The target is an ArCOG06342 family protein, and the sequence used here may be just one domain of it. The site is a largely helical surface that mixes acidic, basic and hydrophobic side chains.

Target sequence: MSQATFDDDLFEDAASEMRADVEASLDEARGALPEADAVWDVDADNTLGVLNALRSALDVEDAEDHLVDAKKWYTMGERADAFEDADDLAEEIEAVEDLLDDVTEAHEEVSDLASTVPQLRSALEEFEADDETEETDEEEADAEADADAEEAEA

The binder is a nanobody (VHH) of 125 residues, with three binding loops: CDR1, CDR2 and CDR3. Residues are numbered sequentially along each chain, not by an antibody scheme.

Starting design: DVQLVESGGGLVNPGGSLRLSCAASGRPDSDDIYGWFRQAPGKEREFVVAISSSGNRFDAVSLEGRFTISRDNAKNTVYLQINSLRPEDTAVYYCASLGDDGETRSLSLGLAFYWGQGTLVTVSS

All structures and outcomes here come from computer models, and none has been checked by experiment. Each step alters the binder and is compared with the working design, meaning the best one so far.

## Step 1: position 52

Q: The starting design has no reliably modelled placement on the target, so its CDR2 residue Ser52 has no contacts to describe. What happens with Ser52 to Gly?

A: The modelled interaction gets stronger, and Gly52 enters the working design. It only grazes the target's Trp73, so direct contact explains little. Losing the side chain may give the loop room or flexibility to settle against the target.

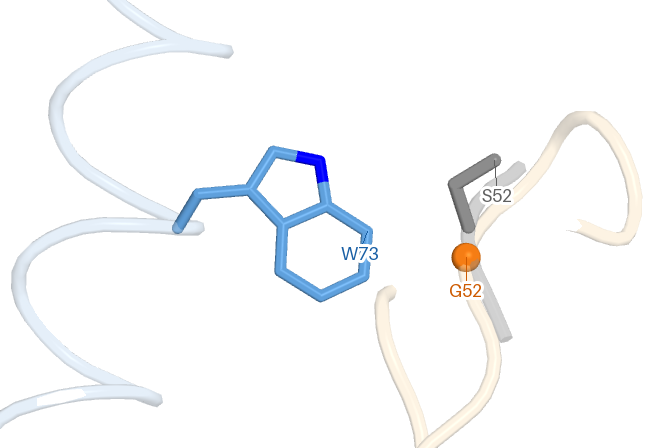
Ser52 to Gly near target Trp73, with the old side chain in gray, the new one in orange and target residues in blue. These views use one predicted model apiece and draw its polar contacts as dashes; the text goes by what most predictions agree on, which may be fewer bonds.

## Step 2: position 107

Q: In the binder's CDR3, Leu107 rests against the target's Glu64, Leu100 and Asp101. How does Leu107 to Tyr fare?

A: Predicted affinity is about the same, and Leu107 stays. Tyrosine keeps those neighbors, reaches target Leu67 and Glu97, and hydrogen bonds to target Asp101, including its backbone. The new bonds may only repay the cost of stripping water from polar groups.

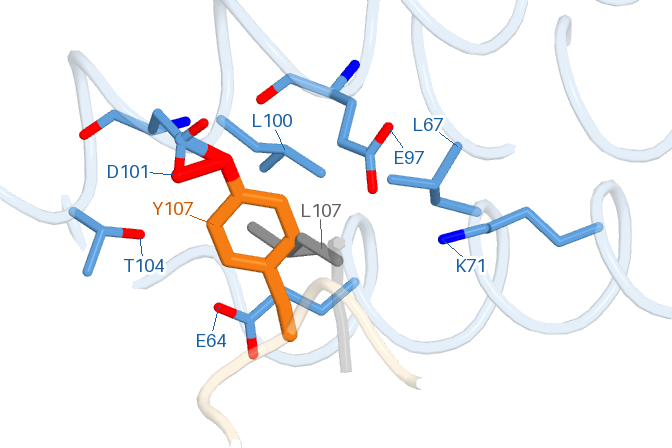
Leu107 to Tyr among target residues including Glu64, Leu67, Glu97, Leu100 and Asp101.

## Step 3: position 32

Q: Asp32, in CDR1, lightly brushes the target's Lys72. What does the charge reversal Asp32 to Lys do?

A: It is predicted to be damaging, so Asp32 remains. The lysine finds no lasting partner. Although the target is acidic overall, the neighbor here is positive, and the swap probably trades a mild attraction for repulsion.

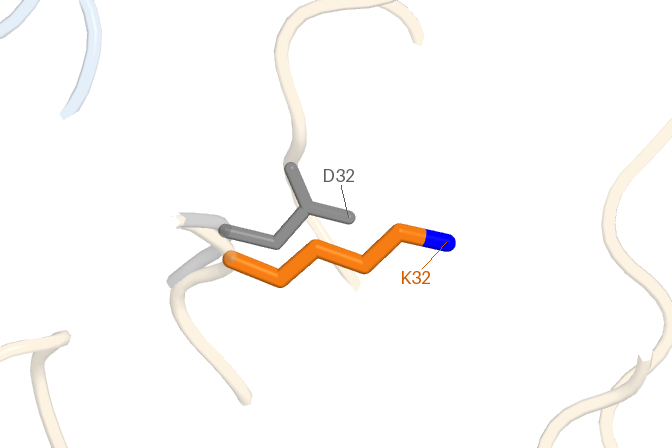
Asp32 to Lys, with no target residue near enough to be drawn.

## Step 4: position 53

Q: Ser53, in CDR2, makes no persistent contact with the target. What comes of Ser53 to Trp?

A: Predicted affinity is higher, and Trp53 is carried forward. Its large ring lies against the target's Asp69 and Trp73, plausibly covering surface that serine cannot reach. The gain comes even though binder Phe37 loses contact with target Ala80.

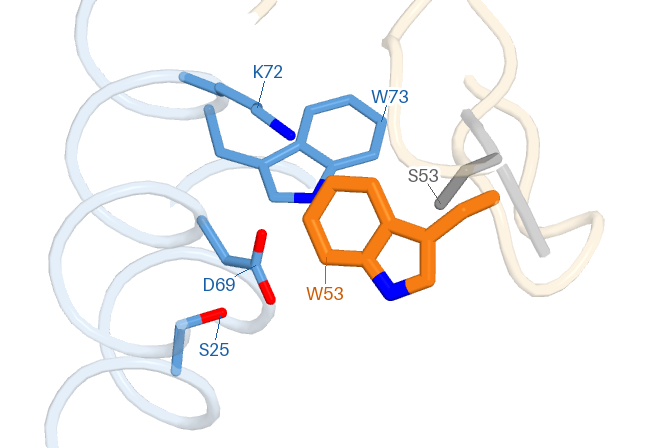
Ser53 to Trp, shown with target Ser25, Asp69, Lys72 and Trp73.

## Step 5: position 56

Q: The CDR2 residue Asn56 hydrogen bonds to the target's Asp21 and leans on its Trp73. What follows from Asn56 to Tyr?

A: The modelled interaction gets much weaker, and Asn56 is retained. Tyrosine still meets Trp73, but the hydrogen bond is gone, and binder Phe58 loses its contacts with both target residues. The bulky ring probably displaces its neighbor while giving up a well-placed polar link.

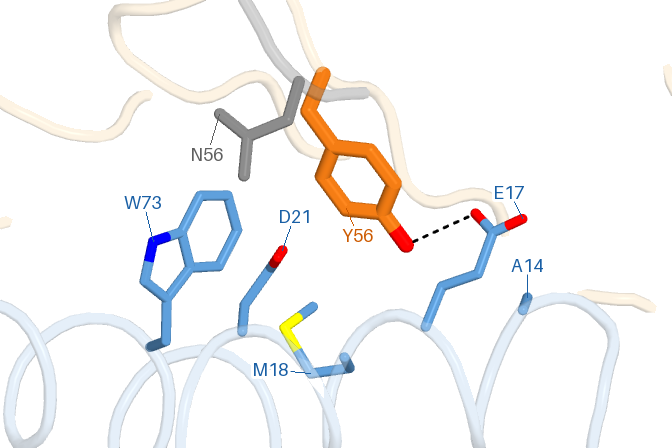
Asn56 to Tyr, shown with target Ala14, Glu17, Met18, Asp21 and Trp73.

## Step 6: position 108

Q: Ser108, in CDR3, has only a glancing contact with the target's Glu97. Does Ser108 to Gly make a difference?

A: Hardly any: the swap is predicted to be tolerated, and the working design keeps serine. Glycine has no consistent contact with the target, which suggests that the serine side chain contributes little.

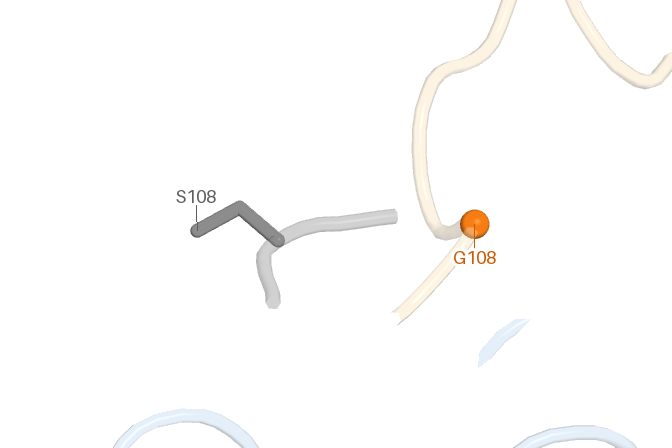
Ser108 to Gly, with the old binder overlaid on the new pose and no target residue close enough to draw.

## Step 7: position 35

Q: Gly35, in CDR1, has no regular contact with the target. What is the effect of Gly35 to Asp?

A: Predicted affinity is lower, so glycine stays. The aspartate presses against the target's Met76, which gains contact with binder Phe47 but loses it with binder Phe113. Binder Trp53 also picks up target Lys72. A charged group beside the greasy methionine is probably costly, and it may crowd the surrounding rings.

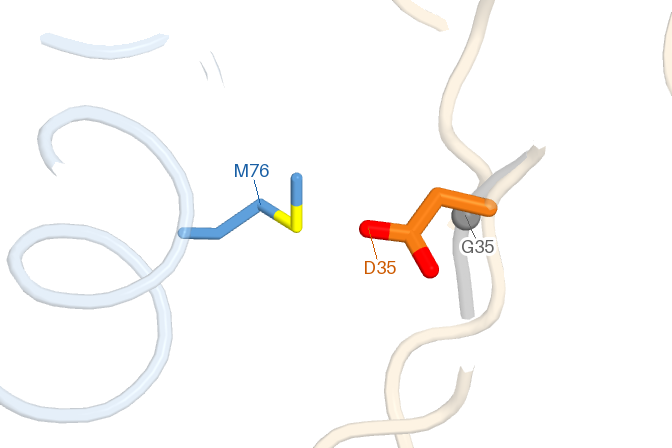
Asp in place of Gly35, beside target Met76.

## Step 8: position 113

Q: Phe113, in CDR3, sits against the target's Met76 and Arg79. Phe113 to Tyr adds a single hydroxyl group. How does the design respond?

A: The swap is predicted to be severely damaging, and Phe113 is kept. Tyrosine touches target Thr75 and Arg79 but no longer Met76. Farther off, binder Phe58 leaves target Asp21 and Trp73 for Ala82. The hydroxyl likely fits poorly in a snug, nonpolar spot, with effects that spread across the interface.

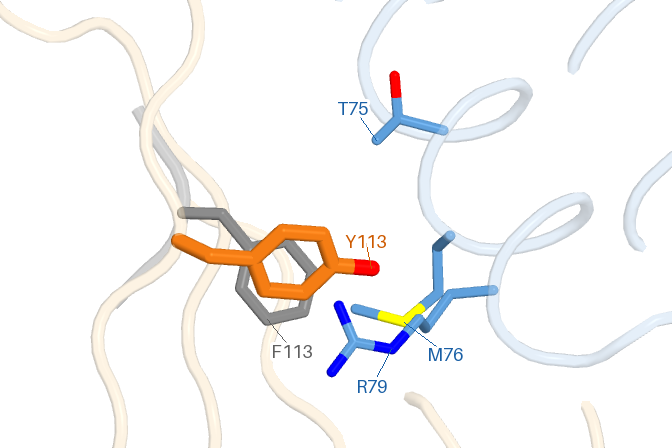
Phe113 to Tyr, shown with target Thr75, Met76 and Arg79.

## Step 9: position 98

Q: Leu98, in CDR3, nestles against the target's Lys72, Thr75 and Met76. Where does Leu98 to Val lead?

A: To a stronger modelled interaction, and Val98 joins the working design. Valine keeps the same partners, while binder Phe37 regains target Ala80. The shorter side chain may let the two surfaces sit closer while keeping the patch hydrophobic.

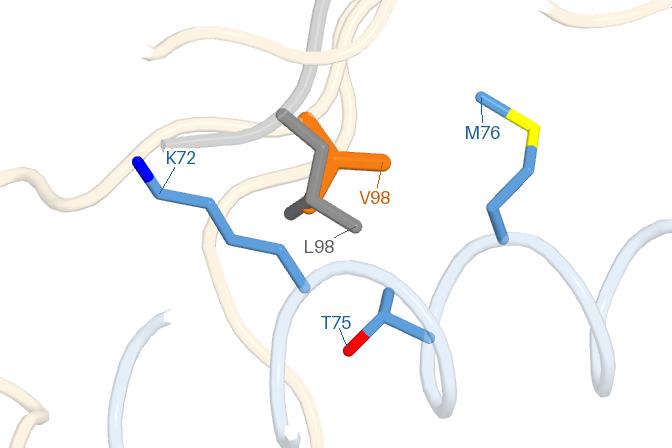
Leu98 to Val against target Lys72, Thr75 and Met76.

## Step 10: position 106

Q: The CDR3 residue Ser106 just skims the target's Lys71 and Glu97. What about Ser106 to Asn?

A: Predicted affinity is essentially unchanged, and serine remains. Asparagine forms no stable contact, so one marginal polar side chain seems to have replaced another.

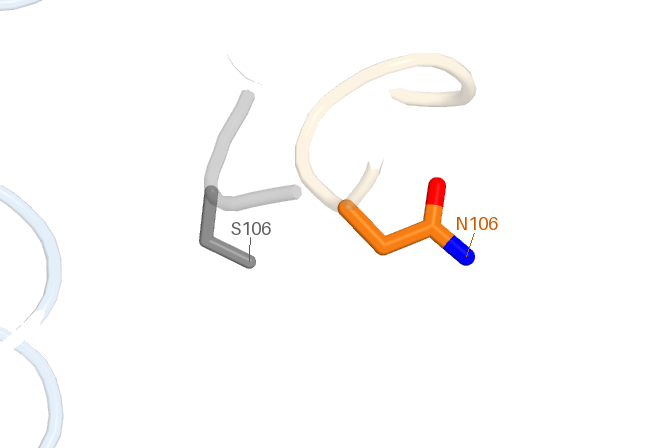
Ser106 to Asn, with the old binder superimposed on the new pose and no target residue within drawing range.

## Step 11: positions 31 and 58

Q: In CDR1, the backbone of Asp31 hydrogen bonds to the target's Lys72. In CDR2, Phe58 now lies against target Glu17, Met18 and Ala82. What happens when Asp31 to Arg and Phe58 to Pro are made together?

A: The pair is predicted to be advantageous, and both swaps are carried forward. Arg31 keeps the backbone bond and forms a salt bridge with target Asp69, though it brings a positive charge close to Lys72. Pro58 has no sustained target contact.

The binder also repositions: its Phe47 gains target Ala14, its Ala50 loses target Met76, and its Trp53 loses target Trp73. The new charge pairing or the new seating could be responsible, and this step cannot separate the two swaps.

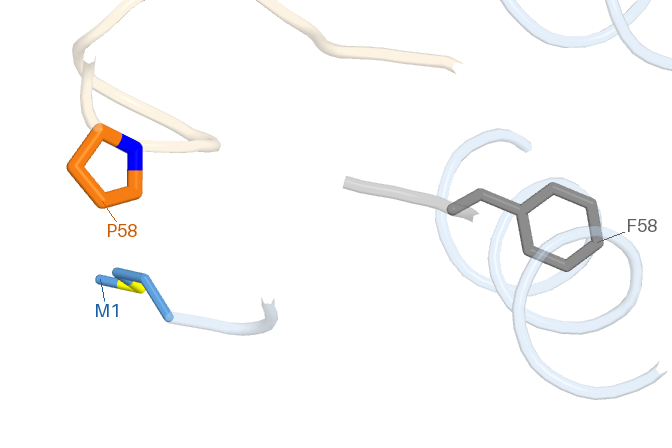
Phe58 to Pro, shown with target Met1 and with the old binder overlaid on the new pose.

## Step 12: position 109

Q: Leu109, in CDR3, contacts the target's Lys71 and Tyr74. What results from Leu109 to Pro?

A: The modelled interaction holds about level, so leucine stays. Proline touches target Val68 instead. Meanwhile binder Asp32 forms a salt bridge with target Lys72, and binder Arg31 no longer sits close to that like charge. These changes may offset the lost leucine contacts.

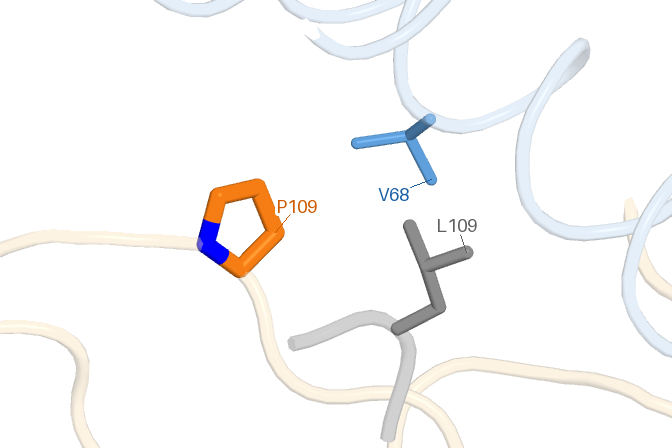
Leu109 to Pro beside target Val68, with the old binder superimposed on the new pose.

## Step 13: positions 106 and 109

Q: Binder Ser106 is in faint contact with the target's Glu97, and Leu109 lies against target Lys71 and Tyr74. How do Ser106 to Phe and Leu109 to Phe perform together?

A: They are predicted to be tolerated, with no clear gain, and neither is adopted. Phe106 meets target Glu64, while Phe109 keeps leucine's partners and adds target Ile93 and Glu94. This part of CDR3 appears permissive, although opposing effects of the two swaps cannot be excluded.

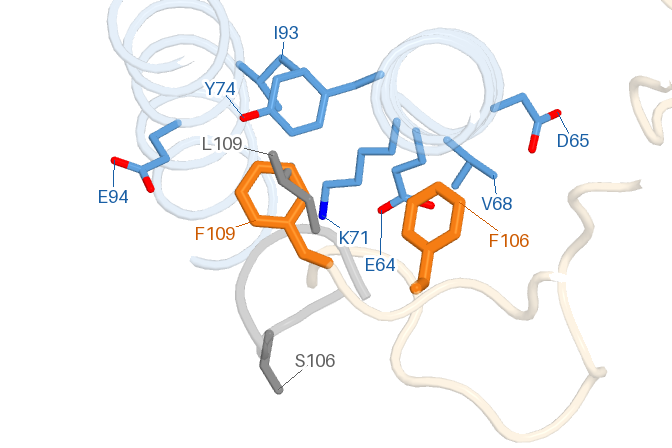
Ser106 to Phe and Leu109 to Phe, shown with target residues including Glu64, Lys71, Tyr74, Ile93 and Glu94.

## Step 14: position 58

Q: Pro58, in CDR2, has no enduring contact with the target. What does Pro58 to Ile bring?

A: A weaker modelled interaction, so proline is retained. Isoleucine touches the target's Ala14, Glu17, Met18 and Trp73, and the binder moves, bringing its Val61 against target Asp13. The added contacts do not explain the loss. Proline may favor a backbone shape or seating that suits the rest of the interface.

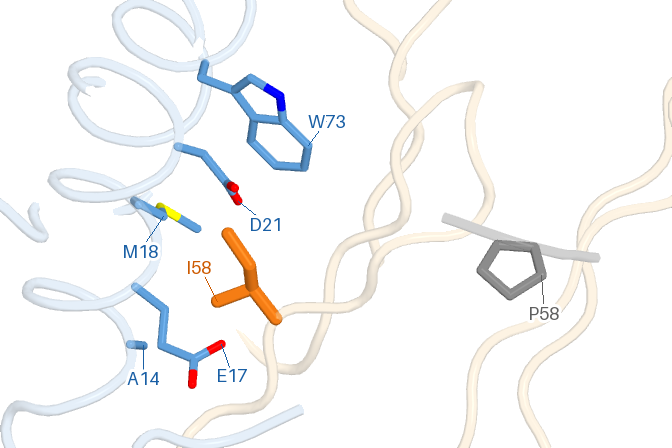
Pro58 to Ile, shown with target Ala14, Glu17, Met18, Asp21 and Trp73 and with the old binder overlaid on the new pose.

## Step 15: position 31

Q: Arg31, in CDR1, forms a salt bridge with the target's Asp69 and a backbone hydrogen bond to its Lys72, whose positive charge is close by. What is the outcome of Arg31 to Gly?

A: Predicted affinity barely moves, and Arg31 stays. Glycine preserves the backbone bond while shedding both the salt bridge and the charge repulsion, which may roughly cancel. The arginine side chain therefore looks dispensable, though removing the original aspartate could still have mattered in step 11.

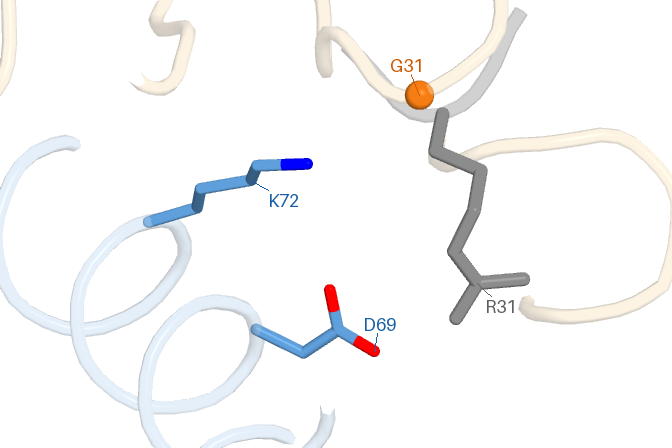
Arg31 to Gly, shown with target Asp69 and Lys72.

## What this target wants

The best design overall comes from step 11 and carries Asp31 to Arg, Ser52 to Gly, Ser53 to Trp, Phe58 to Pro and Leu98 to Val. Its predicted affinity is much higher than that of the starting design, with moderate confidence in the modelled interface.

Final design: DVQLVESGGGLVNPGGSLRLSCAASGRPDSRDIYGWFRQAPGKEREFVVAIGWSGNRPDAVSLEGRFTISRDNAKNTVYLQINSLRPEDTAVYYCASVGDDGETRSLSLGLAFYWGQGTLVTVSS

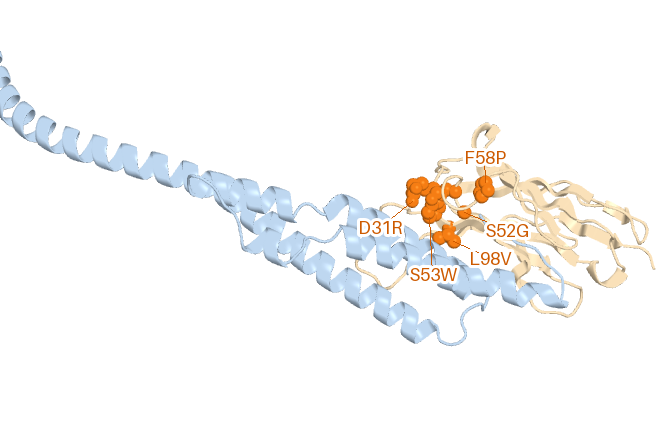
The final complex, with the target in pale blue, the binder in pale orange and side chains that differ from the start as orange spheres.

The predictions favor a close, nonpolar fit around the target's Met76, supplied by binder Ile33, Phe37, Val98 and Phe113. Compact valine is preferred to leucine at 98, and phenylalanine strongly to tyrosine at 113. Nearby, framework Phe47 covers target Ala14, Ala15, Met18 and Ala80.

In CDR2, the models favor glycine at 52, a large aromatic at 53, asparagine over tyrosine at 56, and proline over isoleucine at 58. Binder Arg57 pairs with target Glu17 and Asp21, though no step tests it. Backbone hydrogen bonds link binder position 31 to target Lys72, and positions 105 and 108 to target Lys71. Side chains at 31 and 106 to 109 accept the changes tried without clear benefit.

The predictions argue against a positive charge at binder position 32, an acid at 35, a bulky ring at 56 and an added hydroxyl at 113. They reward fit and local chemistry more consistently than extra contacts.